Biochemist: The target is a type II toxin-antitoxin system PemK/MazF family toxin from Halobacteria.

Target sequence: MAYPQSAIVIAEDPFGNAPKRPYLILSNDHVPFYGQEYIAVVITTTARTEAIELTTNRFEKGRLPQMSYVSPWSVLTLKDWMITKQPAKATDTTVDDVRQEMEAYLRTD

Starting nanobody, numbered sequentially: QVQLVESGGGLVQAGGSLRLSCAASESISSFKMMGWFRQAPGPEREFVATIVIANDKTYYRNSVKGRFTISRDNAKNTVYLQMNNMKPEDTAVYYCAAARRLGWFEAGDFDYWGQGTQVTVSS

Modelled complex:
């Protein structure tokens, strides 16, 4: 039905750089149009110092086929029709860590 | 140890065509996917095309769809990239890559890489 917070989903890449790729769902069920739209962050296989590494202990269920990283600065609205499956679910702690990094980038000075 | 060797790079005028070849040192049926990436000035290799070995399904970066075609010849252990209607923005070093598992067609999903071949598209 709808994808909950912490779901790791496979969806079309709206930027056209890859056919399909993983995303981490950050939004809870209060987001406007829940079930049709989600707030998500990109998951990549490119390691960067600023990214959050998805070690085995960061998965509650399932896994990804390669060592992967969450990019907290790569935030987008993901449409439900772009999502094809959910191979995994992250831990609540992982979502909290991503949210904290994203919030640090968004704070007003 | 797996070796991938690219050939066919060079200088081409805009609108022209080139065909890249990637010869593997072992049977390409031992891989799950093979593909082409490219690197213009910048830190990352960008996805160009991938072929899934088991069923010949092909995937392309949107900017090359309809212009580039990936194919393979199992007998020659070779994967090809036919590049038609080339544009200056296609200028890059092109790399062949191979993986023993399926992934998301990112550079990190590939275990073996060639040395690269320069492709330059002049206007």
């Amino acid at each position: 039905m709808a994808y909950p917070q912490s779901a790791i989903v496979i969806a079309e890449d709206p930027f056209g750089n890859a056919p399909k790729r993983p995303y981490l769902i950050l939004s809870n069920d209060h987001v406007p149009f829940y079930g049709q739209e989600y707030i998500a962050v990109v998951i990549t296989t490119t390691a960067r110092t600023e990214a959050i590494e998805l070690t085995t202990n960061r998965f509650e269920k399932g896994r990804l086929p390669q060592m992967s990283y969450v990019s907290p600065w790569s935030v987008l609205t993901l449409k439900d029709w772009m999502i094809t499956k959910q191979p995994a679910k992250a831990t609540d702690t992982t979502v909290d860590d991503v949210r904290q990094e994203m919030e640090a980038y968004l704070r007003t000075d | 140890q797996v070796q991938l060797v690219e050939s066919g790079g060079g200088l081409v005028q805009a609108g022209g065509s080139l065909r890249l070849s990637c010869a593997a040192s072992e049977s390409i049926s031992s891989f799950k996917m093979m593909g082409w990436f490219r690197q213009a000035p910048g830190p990352e290799r960008e996805f160009v095309a991938t072929i899934v070995i088991a069923n010949d399904k092909t995937y392309y970066r949107n900017s090359v769809k309809g212009r580039f075609t990936i194919s393979r010849d199992n007998a020659k252990n070779t994967v090809y990239l036919q590049m038609n209607n080339m544009k200056p923005e296609d200028t890059a070093v092109y790399y062949c890559a191979a993986a023993r598992r399926l992934g998301w067609f990112e550079a990190g999903d590939f275990d073996y890489w060639g040395q690269g071949t320069q492709v330059t598209v002049s206007s």

Structural biologist: Every structure and outcome here is computed, with effects judged from predicted complexes rather than lab measurements.

Biochemist: What does W104M do, in the binder's CDR3 loop?

Structural biologist: The starting design has no reliable pose, so W104 has no assignable contacts. Predicted binding is weaker. The variant's placement is also uncertain, leaving no structural explanation, and we keep the starting design.

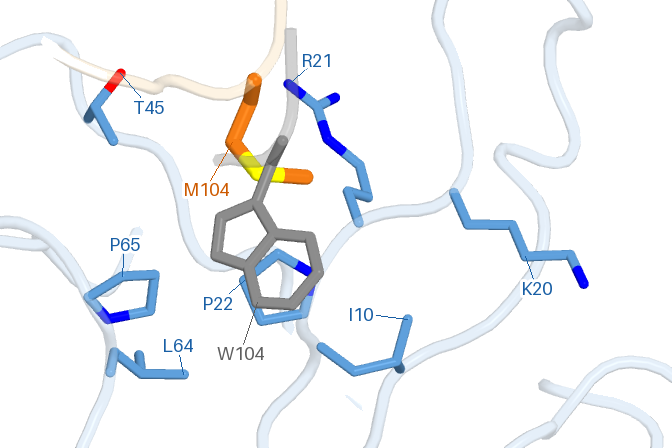
W104M near target I10, P22 and P65, with the old side chain gray, the new one orange and target residues blue. These views use one predicted model apiece and draw its polar contacts as dashes; only those that persist from model to model count as bonds in the text.

Biochemist: And G103D, next door?

Structural biologist: G103 likewise has no known partners. Predicted affinity is lower, and with neither pose trustworthy, the cause is unclear. The change is dropped.

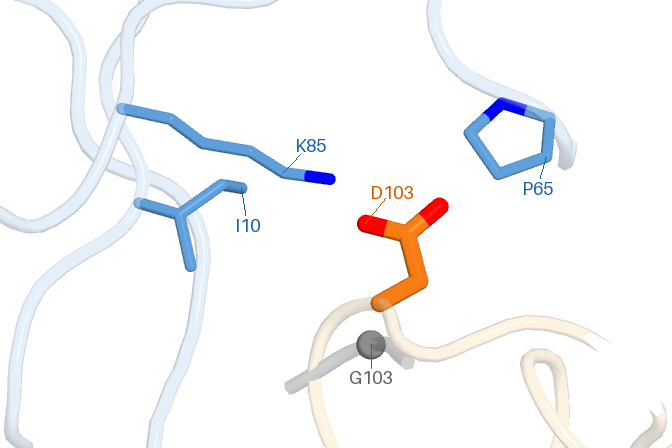
G103D, with the old binder overlaid on the new pose, near target I10, P65 and K85.

Biochemist: What about D109M, further along CDR3?

Structural biologist: D109's contacts are also undefined. This variant is expected to be a stronger binder and becomes the current lead. A credible pose emerges, with M109 against target P65 and Q66. A flexible, nonpolar side chain probably suits the proline ring better than a carboxylate does.

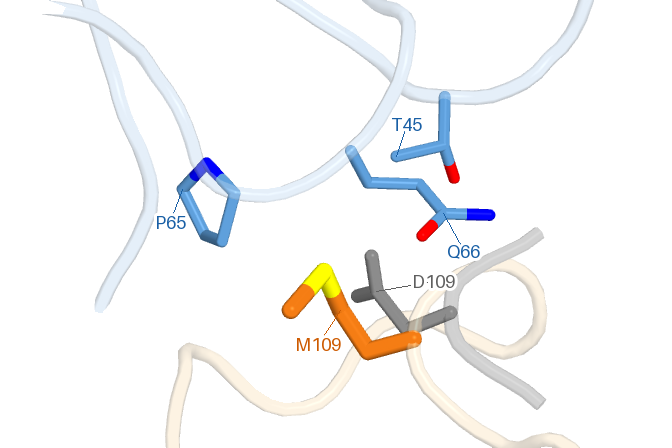
D109M with target T45, P65 and Q66.

Biochemist: How does W104M fare on this background?

Structural biologist: W104 now rests against target R21, P22, T45, L64 and P65. Predicted binding is much weaker, so tryptophan stays. The pose becomes uncertain, suggesting that this loop relies on the broad indole ring as an anchor.

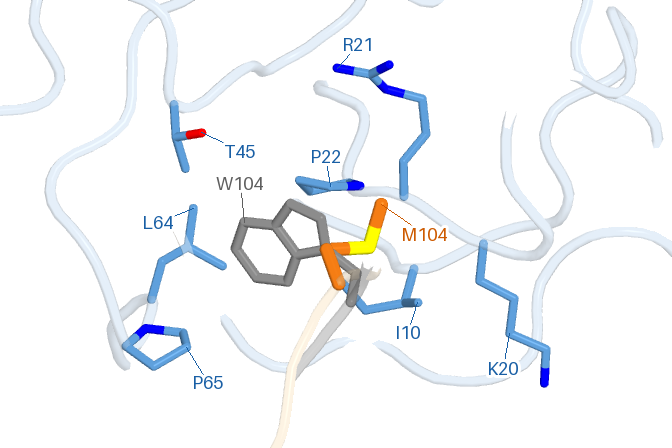
W104M overlaid on the earlier pose, near target R21, P22, L64 and P65.

Biochemist: What happens with R101K in CDR3?

Structural biologist: R101 lies against target P65 and hydrogen-bonds to Q66. Predicted affinity is higher, making this the current lead. Lysine keeps both interactions and also packs against Q66, although binder E44 loses its salt bridge to target R48. The slimmer side chain may fit this target loop more closely.

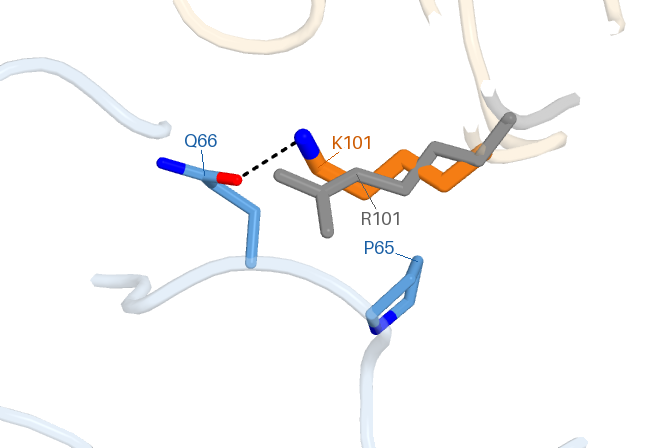
R101K with target P65 and Q66.

Biochemist: And I53L, over in CDR2?

Structural biologist: I53 makes no consistent contact with the target. Predicted binding is essentially unchanged, and we keep isoleucine. Leucine finds no steady partner either, as one might expect of a conservative swap away from the interface.

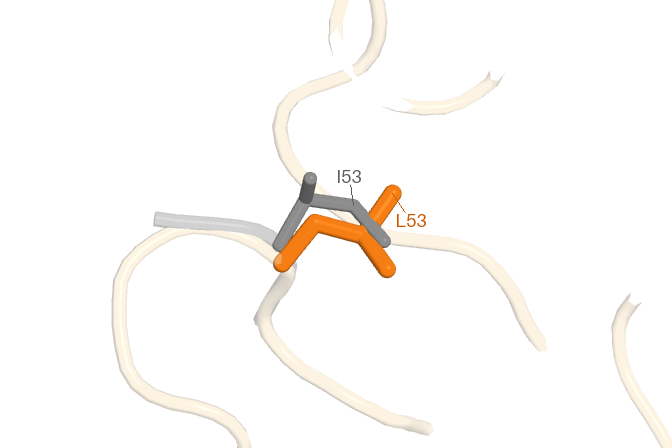
I53L, with no target residue close enough to draw.

Biochemist: What does W104M do with K101 in place?

Structural biologist: W104 still touches target R21, P22, T45, L64 and P65. The variant is expected to be a far weaker binder and is discarded. Its placement is again unreliable, so K101 apparently cannot compensate for losing the ring.

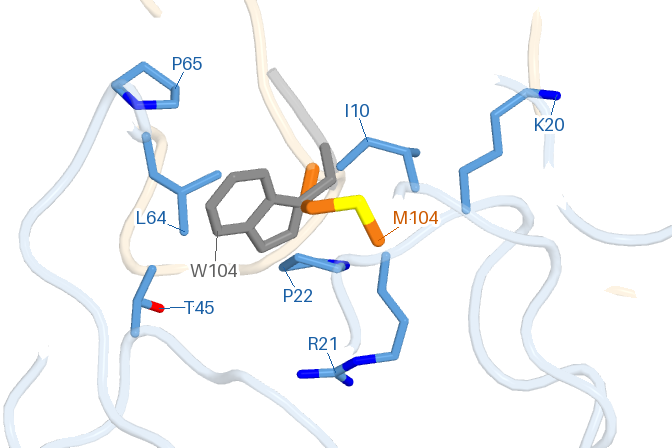
W104M overlaid on the earlier pose, near target P22, T45, L64 and P65.

Biochemist: How about G108A in CDR3?

Structural biologist: G108 only grazes target T45 and Q66. Predicted affinity is much lower, so glycine remains. No dependable pose survives. There may be no room for a methyl group, or the loop may need a backbone shape that favors glycine.

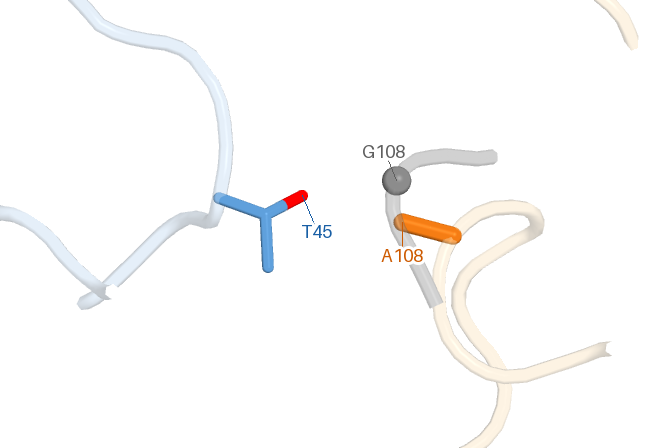
G108A beside target T45.

Biochemist: And L102D, in the same loop?

Structural biologist: L102 just brushes target P65. Predicted binding is stronger, and this becomes the current lead. Aspartate hardly reaches P65 either, but binder W104 gains contact with target K20, while binder M109 leaves P65. Direct contacts don't explain the gain; perhaps a polar residue here lets the loop settle differently.

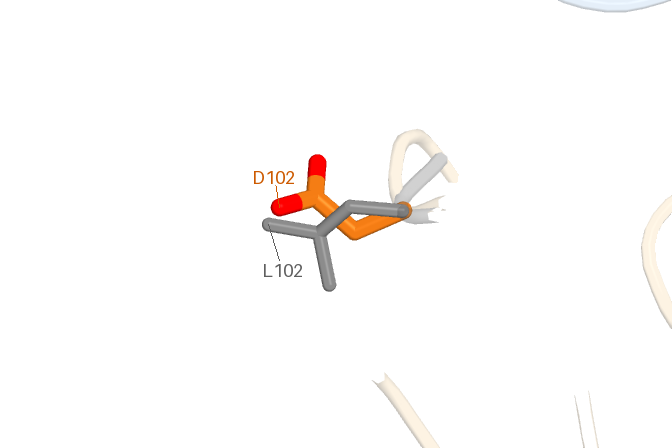
L102D, with no target residue near enough to show.

Biochemist: What comes of W104G?

Structural biologist: W104 now spans target I10, K20, R21, P22, T45, L64 and P65. Predicted binding is far weaker, and the change is dropped. The pose is no longer well defined, probably because glycine leaves this largely nonpolar patch uncovered and loosens the loop.

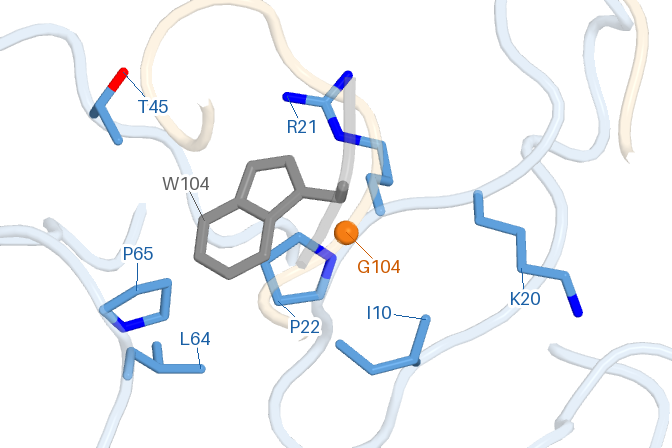
W104G near target I10, K20, P22 and P65.

Biochemist: What about G108V?

Structural biologist: G108 still sits lightly against target T45 and Q66. We expect a much weaker binder and keep glycine. As with alanine, the docking becomes uncertain, which supports a tight limit on space or backbone shape.

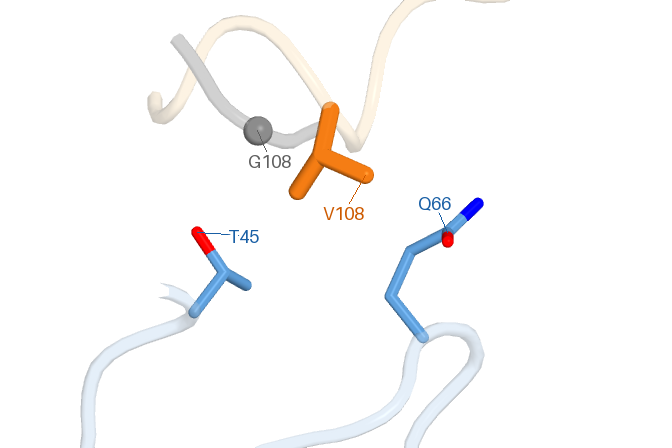
G108V beside target T45 and Q66.

Biochemist: How does K101T compare?

Structural biologist: K101 packs against target P65 and Q66, hydrogen-bonding to the latter. Predicted affinity is lower, so lysine stays. Threonine touches only P65, which binder M109 also regains. It is probably too short to supply the hydrogen bond that both lysine and arginine make.

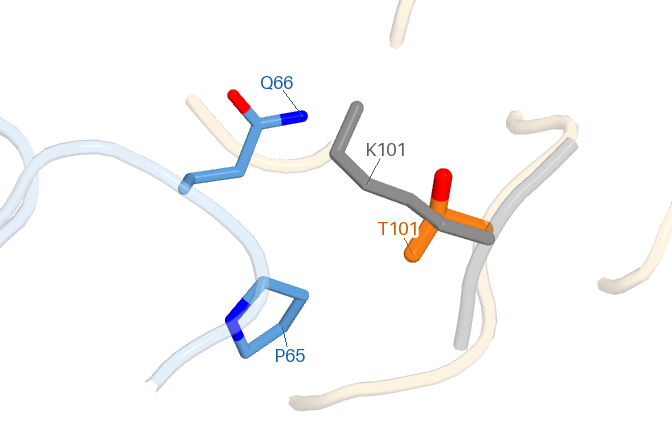
K101T with target P65 and Q66.

Biochemist: And F105R, also in CDR3?

Structural biologist: F105 lies against target P19 and K20. Predicted binding is much weaker, and the current lead stands. The variant has no trustworthy pose. Arginine likely loses the aromatic packing against proline while bringing positive charge close to the target's lysine.

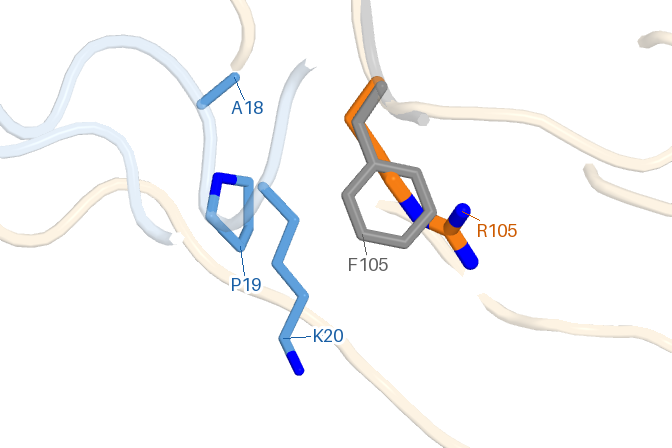
F105R near target A18, P19 and K20.

Biochemist: What does M109D do, restoring the original residue?

Structural biologist: M109 currently touches target Q66. Predicted affinity is far lower, so methionine is retained. Aspartate contacts target T45 and makes a backbone hydrogen bond to Q66. Elsewhere, binder D102 packs against target P65 and binder E106 hydrogen-bonds to target T45. However, binder K101 loses its P65 packing and Q66 hydrogen bond, and binder W104 leaves T45. The carboxylate seems to rearrange the loop at a net cost.

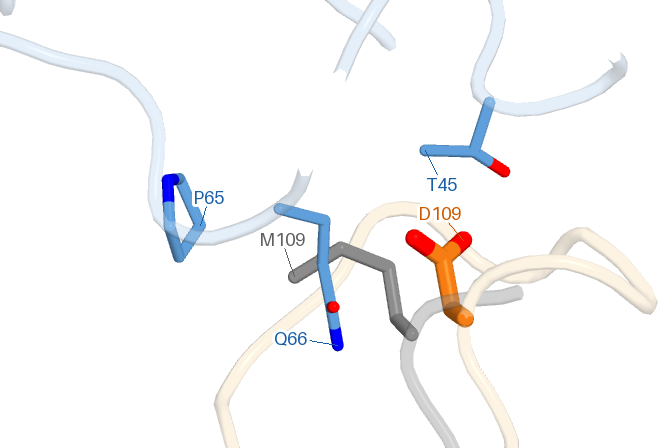
M109D with target T45, P65 and Q66.

Biochemist: And W104M, with D102 present?

Structural biologist: W104 covers target I10, K20, R21, P22, T45, L64 and P65. Here predicted binding is stronger, and the variant becomes the current lead. Methionine touches only I10, P22 and P65, but its neighbors adjust. Binder K101 trades packing against target Q66 for a hydrogen bond to the P65 backbone. Binder F105 forms a backbone-to-backbone hydrogen bond with target K20, and binder E106 gives up target T44 to pack against P22.

Only L102D separates this background from the previous W104M variant. With D102, the loop can perhaps use the smaller, flexible side chain to nestle closer.

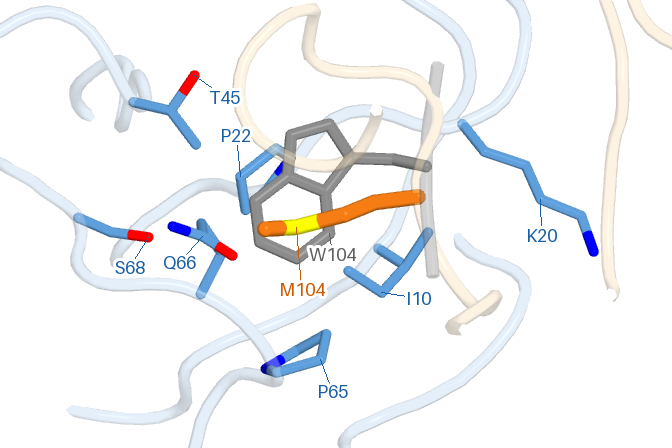
W104M with target I10, K20, P22 and P65.

Biochemist: What happens with F105L?

Structural biologist: F105 has its packing against target P19 and K20, plus that backbone hydrogen bond. This is expected to be a much weaker binder, so phenylalanine stays. Leucine preserves those interactions, though binder M104 loses target I10. That hardly explains so large an effect, but together with the arginine result it suggests that the flat ring matters.

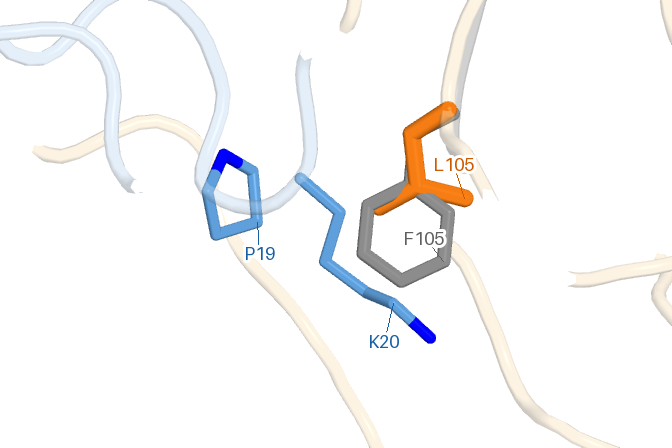
F105L with target P19 and K20.

Biochemist: How about M104T?

Structural biologist: M104 sits against target I10, P22 and P65. Predicted affinity is much lower, and methionine remains. The pose becomes unreliable, probably because short, polar threonine cannot bridge those nonpolar residues.

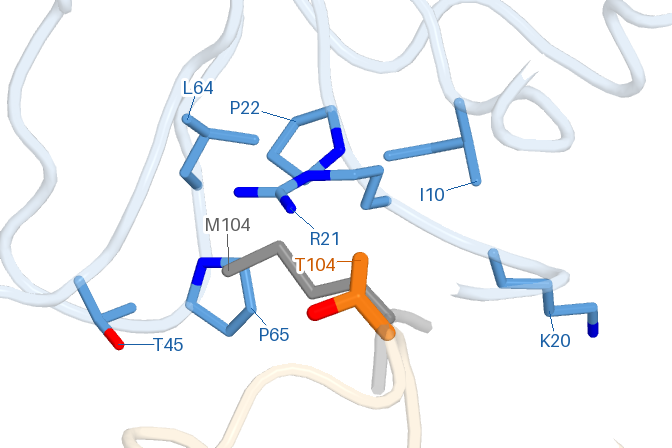
M104T near target I10, P22 and P65.

Biochemist: And M104Y?

Structural biologist: We start from the same methionine contacts with target I10, P22 and P65. Predicted binding is far weaker, and the change is dropped. Tyrosine keeps them, adds target K20 and hydrogen-bonds to target S68. Binder K101 regains packing against target Q66 but loses its bond to the P65 backbone, and binder E106 leaves target P22. Bulk alone is an unlikely cause, since tryptophan is tolerated. The ring's hydroxyl may hold the loop in a less favorable position.

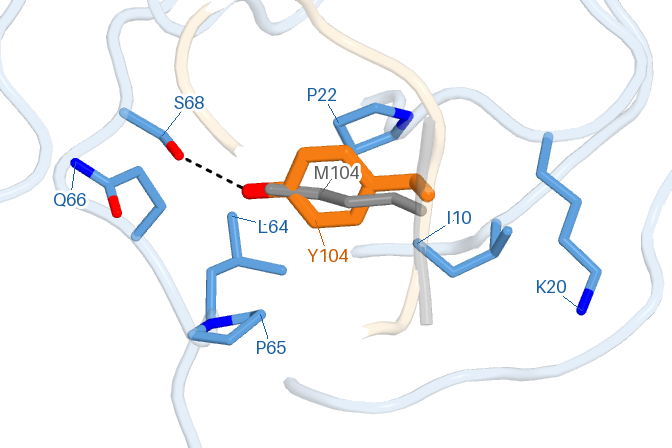
M104Y with target I10, K20, P22, P65 and S68.

Biochemist: Which design comes out best overall?

Structural biologist: The one carrying R101K, L102D, W104M and D109M. Its predicted binding is far stronger than the starting design's, and its modelled interface is confident.

Final sequence: QVQLVESGGGLVQAGGSLRLSCAASESISSFKMMGWFRQAPGPEREFVATIVIANDKTYYRNSVKGRFTISRDNAKNTVYLQMNNMKPEDTAVYYCAAARKDGMFEAGMFDYWGQGTQVTVSS

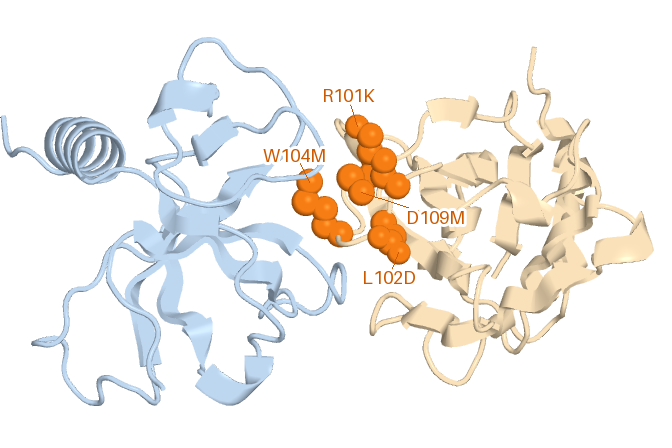
The final complex, with the target pale blue, the binder pale orange and side chains that differ from the start as orange spheres.

Biochemist: So what does this target want from a binder?

Structural biologist: The predictions favor a CDR3 that covers the target's prolines with nonpolar side chains and hydrogen-bonds to the nearby backbone. On the binder, that means aromatic F105 against target P19 and K20, flexible M104 across I10, P22 and P65, and M109 against P65. Long K101 reaches the P65 backbone, while tiny G108 makes a backbone hydrogen bond to target T45. Methionine at 104 is favored only alongside D102; with L102, tryptophan does better.

Other contacts appear in the model but are untested. Binder E106 forms a salt bridge with target R21 and packs against P22 and T45. Binder F47 and Y59 lie along target A18 to K20, while binder R61 and N62 hydrogen-bond to target N17 and G16, respectively.

The predictions argue against enlarging G108, putting aspartate at 109, shortening K101 to threonine, replacing F105 with leucine or arginine, or placing glycine, threonine or tyrosine at 104.